Side-chain chemistry of a minibinder against a SiaC family protein

How can a binder cover nonpolar side chains when charged ones lie all around them? Nonpolar surface favors burial, whereas a charge taken out of water needs a partner. A largely helical site on the SiaC family regulatory phosphoprotein domain-containing protein from Synechococcales poses this problem for a 68-residue minibinder. All structures and binding outcomes here are computed, not measured.

Target sequence: MMKPPERLSDSPSVSPSSTTTSDLNLAPTSSSPYVRGDWQMGRLSMAGESYPENAHELFDQVISWVCAYLNETSKPLDVELQLAYLNTSSVRGMIEIFDAIQEASDGGRELTVTWLWDEGNHRSLEMGEEFKEDYTFPFDIRMV

Starting binder: MPELTPQQRKLRLSYLFSEAATDEEVVAELHEFFPGVSKEEIRETLRLFDANLTEKQRRLVAERRARR

Predicted starting complex, target first:
């Protein structure tokens, strides 16, 4: 069972001029990828390497965004991943994301995942291939 | 290919891509993430995965152990 993180936010007053209050934006760090959840476009993008000390802190935010998007909209979701390296805890986070995608796809939602791998990064290619084998939604693997 | 439960999927992928140096370190790591599954049950499950690895999967496991 997947358990999204709970955000305890109680900030009623000033609305900054944000066009993306439902968007997710995580800047890359030395150990974690760039993440963008674009609510209006229905797109999740992740790029970089992922070996954070606290993978739950990172992946619970992504999982929470994905679940909220799928629960609150009826729109397609397009996922684009360019992950050069994932440590073991990040692999588990990705599985939770793909499990949520699979459940929504089984319910009829249009979902696609594109796994981008850099030329020469055969570990990333092989990881994408192993993920693809375990799921049935559209999953495209492409060299960049 | 038989359908895996979400737990079986997590165990399989975690085994294939674990960077732990020894099999007992993998078991300890997996037990920490799945505390409701005993270490002995994890060991037996990993033996079954290991016995049924494809050629590609055998290479992945061998590369992990060689890197140590």
């Amino acid at each position: 069972m997947m358990k999204p993180p709970e955000r305890l936010s109680d900030s009623p007053s000033v609305s900054p001029s944000s066009t993306t209050t439902s968007d997710l934006n995580l800047a890359p760090t030395s150990s974690s990828p760039y993440v963008r959840g674009d609510w209006q476009m229905g797109r999740l993008s992740m790029a970089g390497e992922s070996y954070p000390e606290n993978a739950h802190e990172l992946f619970d935010q992504v999982i929470s965004w994905v679940c909220a998007y799928l629960n609150e909209t009826s729109k397609p979701l397009d996922v684009e991943l360019q992950l050069a390296y994932l440590n073991t805890s990040s692999v588990r986070g990705m599985i939770e994301i793909f499990d949520a995608i699979q459940e929504a796809s089984d319910g009829g939602r249009e979902l696609t995942v594109t796994w981008l791998w850099d030329e020469g990064n055969h570990r990333s290619l092989e990881m994408g291939e192993e993920f693809k084998e375990d799921y049935t939604f559209p999953f495209d693997i492409r060299m960049v | 290919m038989p359908e895996l439960t979400p737990q079986q999927r997590k165990l399989r992928l975690s085994y294939l891509f674990s960077e732990a140096a020894t099999d007992e370190e993998v078991v300890a790591e997996l037990h920490e993430f799945f505390p409701g599954v005993s270490k002995e049950e994890i060991r037996e499950t990993l033996r079954l995965f290991d016995a049924n690895l494809t050629e590609k999967q055998r290479r992945l496991v061998a590369e992990r152990r060689a890197r140590r």

The binder's first helix lies against the target's Ile95, Met127 and Phe131, while its second helix meets Arg92 and its fourth faces Glu126, Glu129 and Glu130. Every target residue discussed is numbered 85 or higher, and lower numbers belong to the binder. Each trial modifies the baseline, the best design so far, and substitutions carry forward only when they improve on it.

1. Isoleucine goes in place of Glu19, a loop residue that hydrogen-bonds to the target's Tyr85 and forms a salt bridge with Arg123. The substitution is predicted to diminish binding. The variant cannot be placed reliably on the target, but a hydrocarbon side chain can make neither polar interaction, which probably explains the loss.

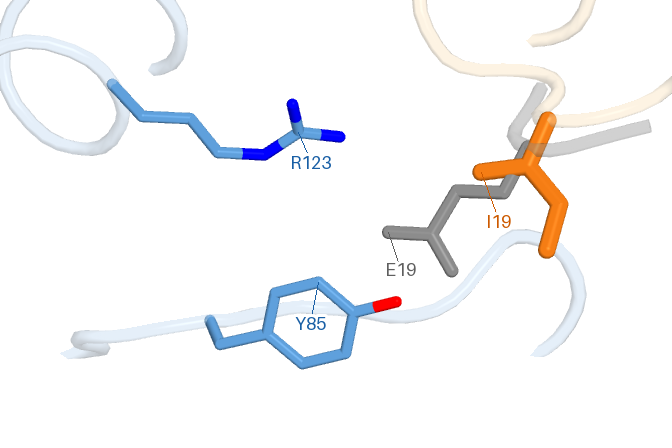
Isoleucine in place of Glu19 near target Tyr85 and Arg123, with the old side chain gray, the new one orange and target residues blue. Dashes in these pictures mark polar contacts in a single prediction; only those that persist from model to model count as bonds in the text.

2. This trial puts tyrosine in place of Phe17, which rests against target Met127 and Glu130 from the first helix, and glycine in place of Leu60, which grazes Glu126 and Glu130 from the fourth. Together they are predicted to destabilize the complex. The new contacts are uncertain. Burying a hydroxyl could be costly, as could loosening a helix with glycine.

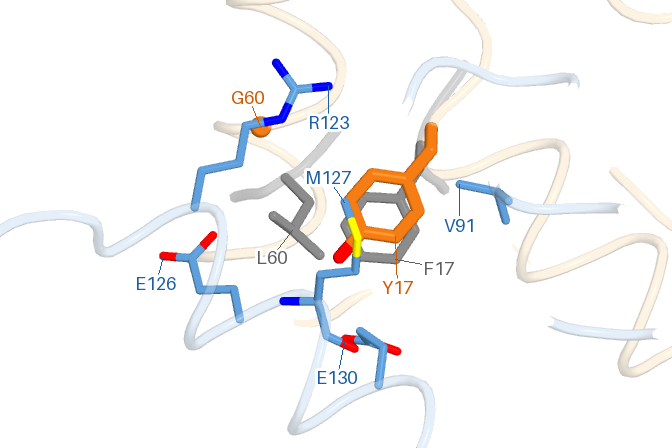
Tyrosine in place of Phe17 and glycine in place of Leu60, with target Val91, Arg123, Glu126, Met127 and Glu130.

3. Leucine in place of Phe17, the neighbor of target Met127 and Glu130, accompanies arginine in place of Phe33, which leans on Arg92 from the second helix. Binding is predicted to diminish, and no dependable arrangement emerges. Leucine may fill the ring's space poorly, or the new arginine may repel Arg92.

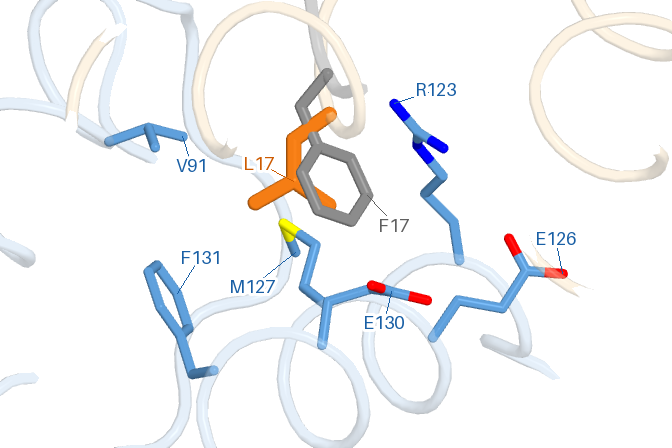
Leucine in place of Phe17, with target Val91, Arg123, Glu126, Met127, Glu130 and Phe131.

4. Glutamate goes in place of Phe33, the ring beside target Arg92. Predicted binding is essentially unchanged, so phenylalanine stays. Glu33 still lies against Arg92 and adds a salt bridge, whose benefit may be offset by the cost of stripping water from the charges.

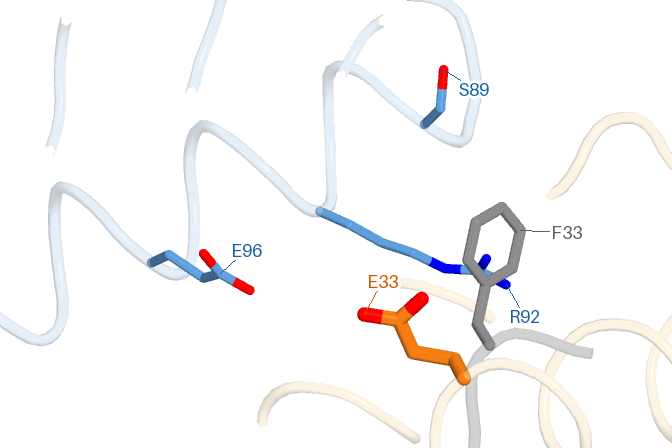
Glutamate in place of Phe33, with target Ser89, Arg92 and Glu96.

5. Tyrosine in place of Arg9 comes with asparagine in place of Lys56. Arg9, in the first helix, pairs with target Asp99, hydrogen-bonds to the Asp134 backbone and contacts Tyr135; Lys56, in the fourth, pairs with Glu129. The combination is predicted to destabilize the complex. Its geometry is unresolved, but removing positive charges opposite an acidic surface is a plausible cause.

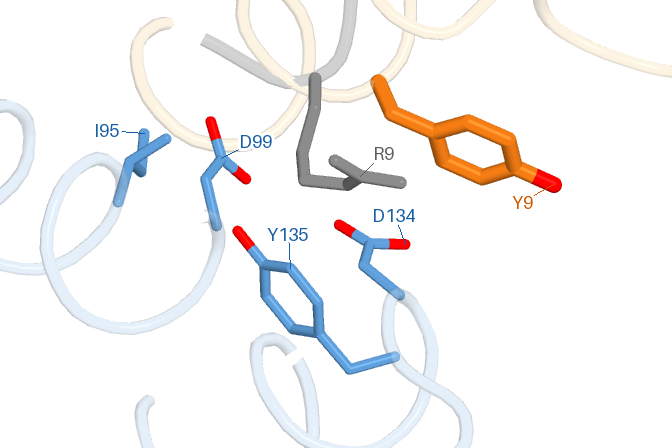
Tyrosine in place of Arg9, with target Ile95, Asp99, Asp134 and Tyr135.

6. Valine stands in place of Phe17, whose ring meets target Met127 and Glu130. This alone is predicted to diminish binding. No trustworthy structure results, though valine's shorter reach and lower preference for helices could both contribute.

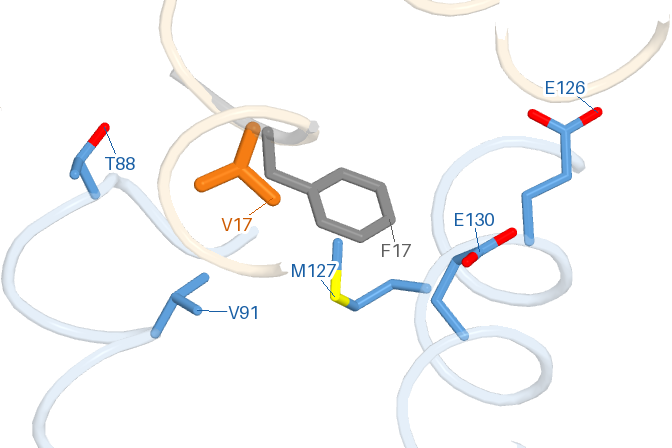
Valine in place of Phe17, with target Thr88, Val91, Glu126, Met127 and Glu130.

7. The binder takes arginine in place of Pro6, tyrosine in place of Arg12 and aspartate in place of Glu19. In the first helix, Pro6 skims target Asp99 and Arg12 pairs with Glu130 and Asp134; Glu19 engages Tyr85 and Arg123. The complex is predicted to be about as stable as before, and the baseline stands. Arg6 and Lys10 now pair with Asp99, Tyr12 hydrogen-bonds to Glu130, and Asp19 contacts Asn87 and hydrogen-bonds to Thr88. Gains and losses may simply cancel.

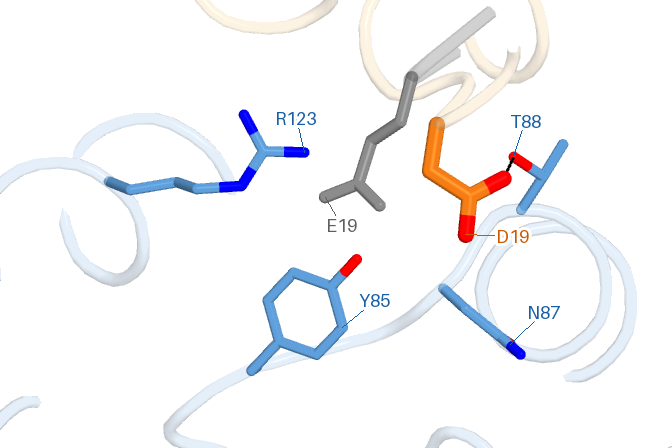
Aspartate in place of Glu19, with target Tyr85, Asn87, Thr88 and Arg123.

8. Leucine goes in place of Ser14, a first-helix residue that only brushes target Arg92. The substitution is predicted to boost binding greatly and enters the baseline. Leu14 nestles against Val91, Arg92 and Ile95, probably covering nonpolar surface that serine cannot reach. Elsewhere, Lys10 takes over the Asp99 salt bridge from Arg9, which also leaves Tyr135. Phe17 gains a backbone hydrogen bond to Arg123, and Phe33 reaches Thr88.

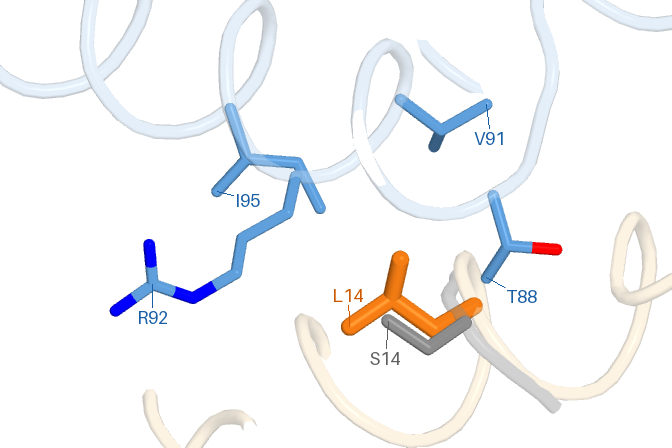
Leucine in place of Ser14, with target Thr88, Val91, Arg92 and Ile95.

9. Lysine in place of Glu19, the partner of target Tyr85 and Arg123, joins histidine in place of Glu29, which touches Thr88 from the second helix. The pair is predicted to destabilize the complex severely, leaving no clear binding mode. Repulsion between Lys19 and Arg123 is a reasonable suspect, although His29 may share the blame.

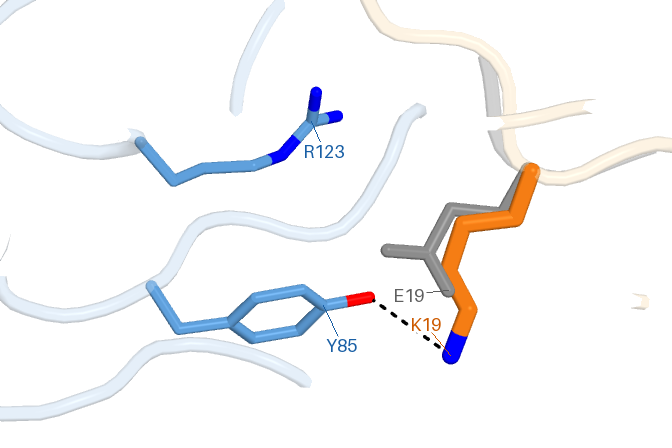
Lysine in place of Glu19, with target Tyr85 and Arg123.

10. Valine again goes in place of Phe17, now with Leu14 present. Here Phe17 contacts target Met127 and Glu130, and its backbone hydrogen-bonds to Arg123. Binding is predicted to diminish sharply. Val17 touches Val91 and Met127 but lacks the Glu130 contact and the hydrogen bond, suggesting that it is too small to do the ring's job.

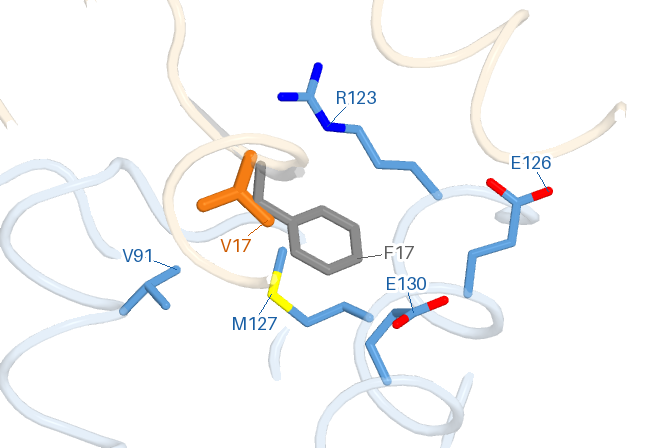
Valine in place of Phe17, with target Val91, Arg123, Glu126, Met127 and Glu130.

11. Methionine in place of Leu11, in the first helix, comes with glycine in place of Arg64, in the fourth. Neither old residue touches the target consistently. The pair is predicted to stabilize the complex, and both carry forward. Met11 makes no lasting contact, while Gly64 just reaches target Arg123. That arginine now hydrogen-bonds to the backbone of Leu60 instead of Phe17, and Leu60 settles against Glu126 and Glu130. Removing a bulky positive side chain may let the helix approach, though neither substitution is tested alone.

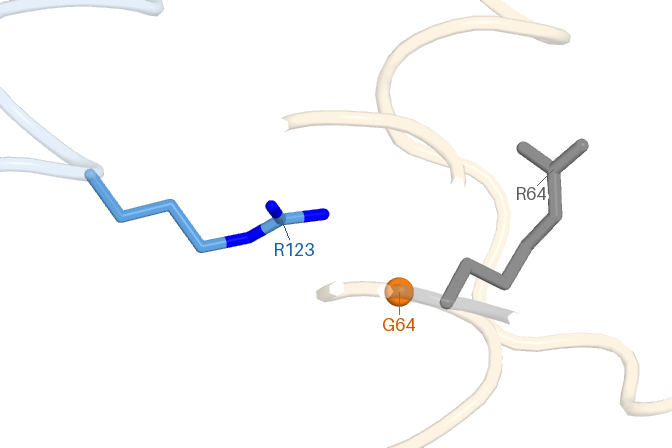
Glycine in place of Arg64, with target Arg123.

12. This trial puts glutamine in place of Phe33 and isoleucine in place of Leu60. Phe33 lies against target Thr88, Ser89 and Arg92, and Leu60 against Glu126 and Glu130; their backbones hydrogen-bond to Arg92 and Arg123, respectively. The substitutions are predicted to diminish binding. Gln33 touches and hydrogen-bonds to Arg92, Ile60 retains only Glu126, and Glu29 loses Thr88. Isoleucine's branching near the backbone may hinder close approach, but contacts thin at both sites.

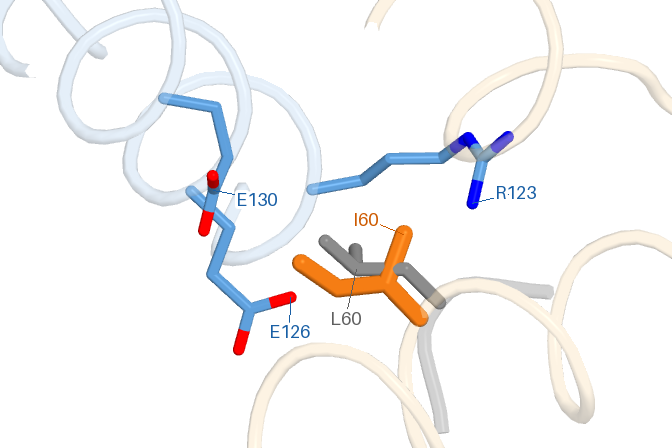
Isoleucine in place of Leu60, with target Arg123, Glu126 and Glu130.

13. Leucine returns in place of Met11, with glutamine in place of Phe33 and tyrosine in place of the loop residue Phe34. Of the old residues, only Phe33 steadily contacts the target, at Thr88, Ser89 and Arg92. The set is predicted to boost binding and becomes the baseline. Gln33 keeps Ser89 and Arg92, Tyr34 joins it against Arg92, and Leu11 has no regular partner. Arg12 pairs with Glu130 and Phe17 regains Arg123, while Leu14 loses Ile95 and Leu60 loses Glu130. Tyrosine lying against arginine may help, but its share is not isolated.

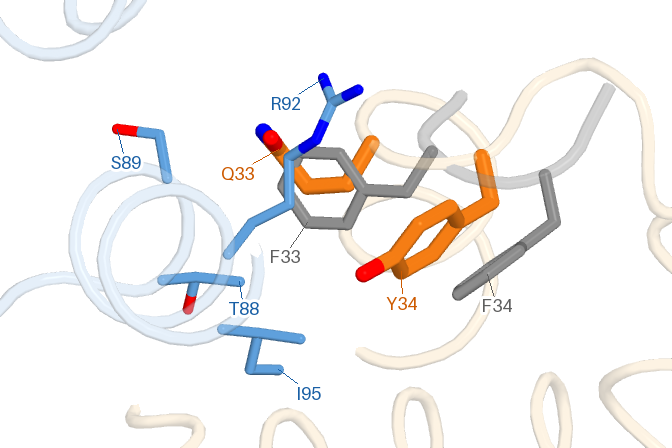
Glutamine in place of Phe33 and tyrosine in place of Phe34, with target Thr88, Ser89, Arg92 and Ile95.

14. Aspartate goes in place of Glu19, now hydrogen-bonded to target Tyr85 without its earlier salt bridge, and glutamate in place of Gln57, which hydrogen-bonds to Glu130 from the fourth helix. Predicted stability holds about level, so neither is kept. Asp19 retains Tyr85 and pairs with Arg123. That gain may be offset as Glu57 brings negative charge near Glu130, Arg12 loses Asp134, and Phe17 loses its backbone bond to Arg123.

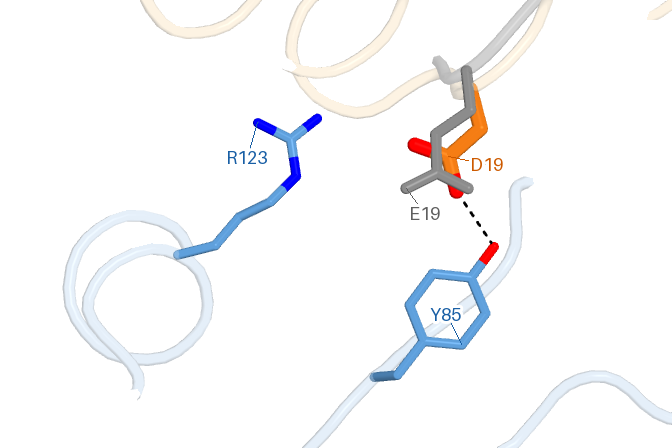
Aspartate in place of Glu19, with target Tyr85 and Arg123.

15. Arginine stands in place of Lys10, a first-helix residue that lies along target Ile95 and pairs with Asp99. No appreciable change in binding is predicted, and lysine stays. Arginine makes the same contacts, so either long, positively charged side chain appears to serve.

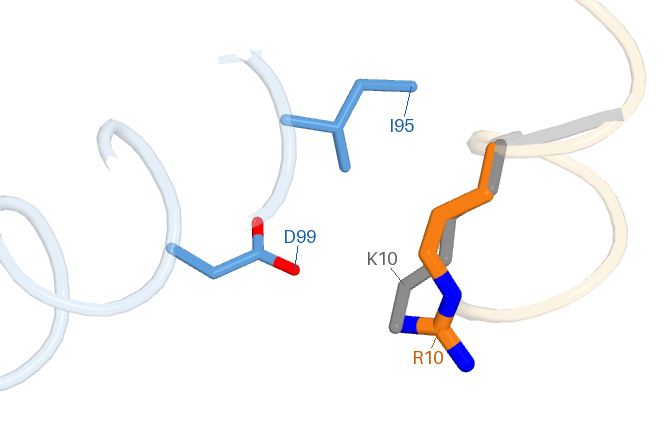
Arginine in place of Lys10, with target Ile95 and Asp99.

16. Tryptophan in place of Glu19, the partner of target Tyr85, accompanies aspartate in place of Gln33, which contacts Ser89 and Arg92. Together they are predicted to destabilize the complex greatly. Trp19 spreads over Tyr85, Asn87 and Arg123 and hydrogen-bonds to the Leu86 backbone, while Asp33 pairs with Arg92. The first helix gains some contacts, but Phe17 no longer rests on Arg123 or Glu126, and Tyr34 leaves Arg92. The new interactions may displace more valuable ones.

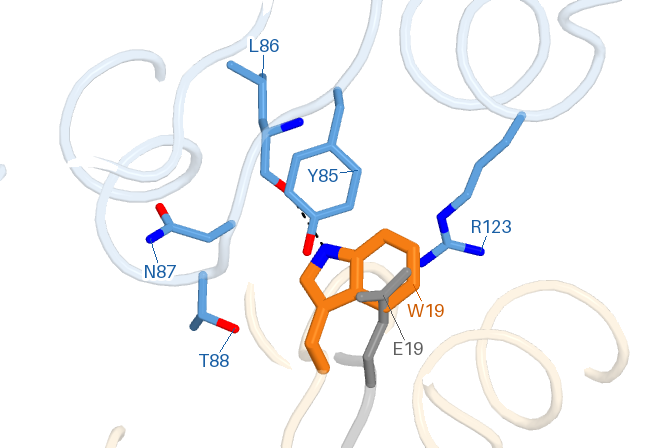
Tryptophan in place of Glu19, with target Tyr85, Leu86, Asn87, Thr88 and Arg123.

17. Aspartate goes in place of Gly64, which makes only glancing contact with target Arg123. This substitution is predicted to diminish binding steeply. Asp64 forms a salt bridge with Arg123, but the arginine loses its hydrogen bond to the Leu60 backbone and its salt bridge with Glu63. The position seems to need room more than a complementary charge.

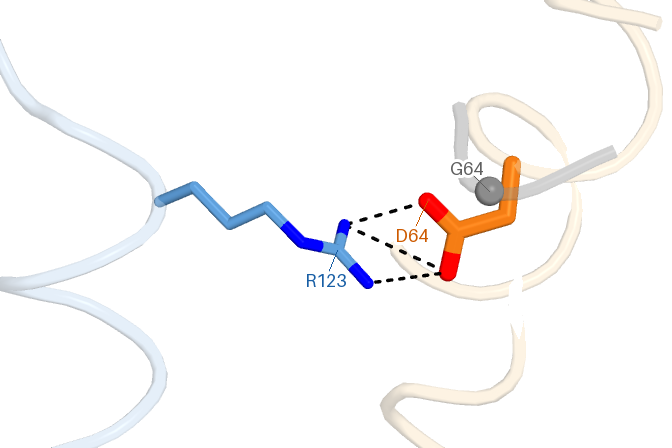
Aspartate in place of Gly64, with target Arg123.

18. The binder takes phenylalanine in place of Leu16, aspartate in place of Glu19 and isoleucine in place of Tyr34. Leu16 touches target Glu130 from the first helix, Glu19 engages Tyr85, and Tyr34 rests on Arg92. The combination is predicted to destabilize the complex. Phe16 keeps Glu130 and Asp19 adds a salt bridge to Arg123, but Ile34 scarcely reaches Arg92. Leu14 regains Ile95 and Leu60 regains Glu130, while Arg12 loses Glu130 and Phe17 loses Arg123. Since Asp19 is tolerated in other combinations, positions 16 and 34 are the likelier causes.

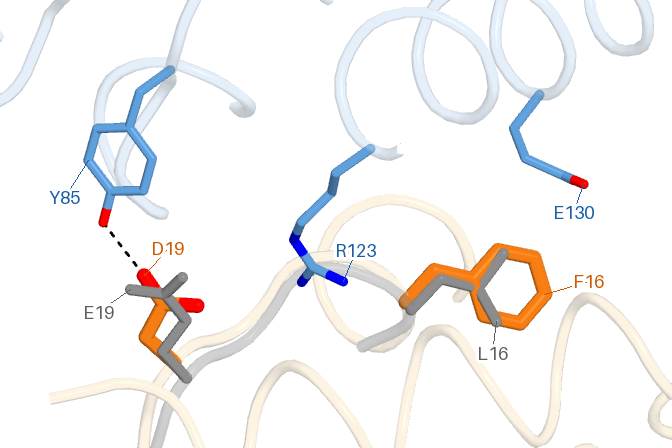
Aspartate in place of Glu19 and phenylalanine in place of Leu16, with target Tyr85, Arg123 and Glu130.

The best design overall comes from trial 13 and differs from the start at Leu14, Gln33, Tyr34 and Gly64. Its interface is modelled with confidence, and it is predicted to bind far better than the starting binder.

Final binder: MPELTPQQRKLRLLYLFSEAATDEEVVAELHEQYPGVSKEEIRETLRLFDANLTEKQRRLVAEGRARR

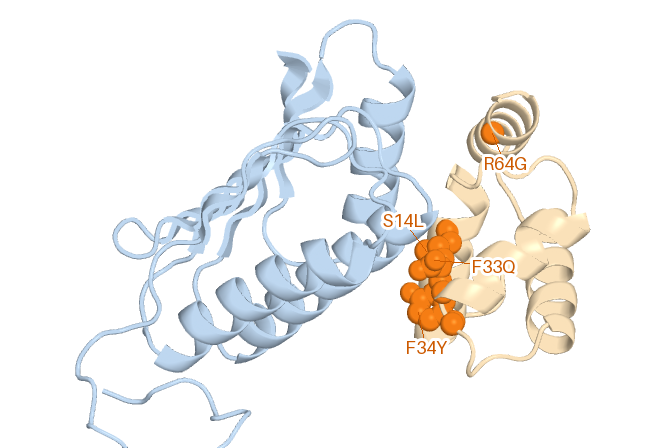
The whole final complex, with the target pale blue, the binder pale orange and side chains that differ from the start as orange spheres.

The predictions favor a nonpolar core on the binder's first helix: Leu13 against target Ile95 and Phe131, leucine at 14 against Val91 and Arg92, and phenylalanine at 17 against Met127. Positions 14 and 17 have the clearest support from single substitutions. Around this core, positive side chains at 10, 12, 56 and 59 meet the target's acids, with lysine or arginine equally suitable at 10. Position 19 favors an acidic residue near Tyr85 and Arg123. Glycine at 64, with leucine at 60, appears to leave room for Arg123, and glutamine at 33 with tyrosine at 34 suits Arg92, although that evidence comes from combined substitutions.

The predictions argue against serine at 14, valine at 17, isoleucine at 19 and aspartate at 64. Less directly, they disfavor tyrosine or leucine at 17, lysine or tryptophan at 19, and glycine or isoleucine at 60. They also caution against adding a salt bridge for its own sake, especially when the target residue already has partners to lose.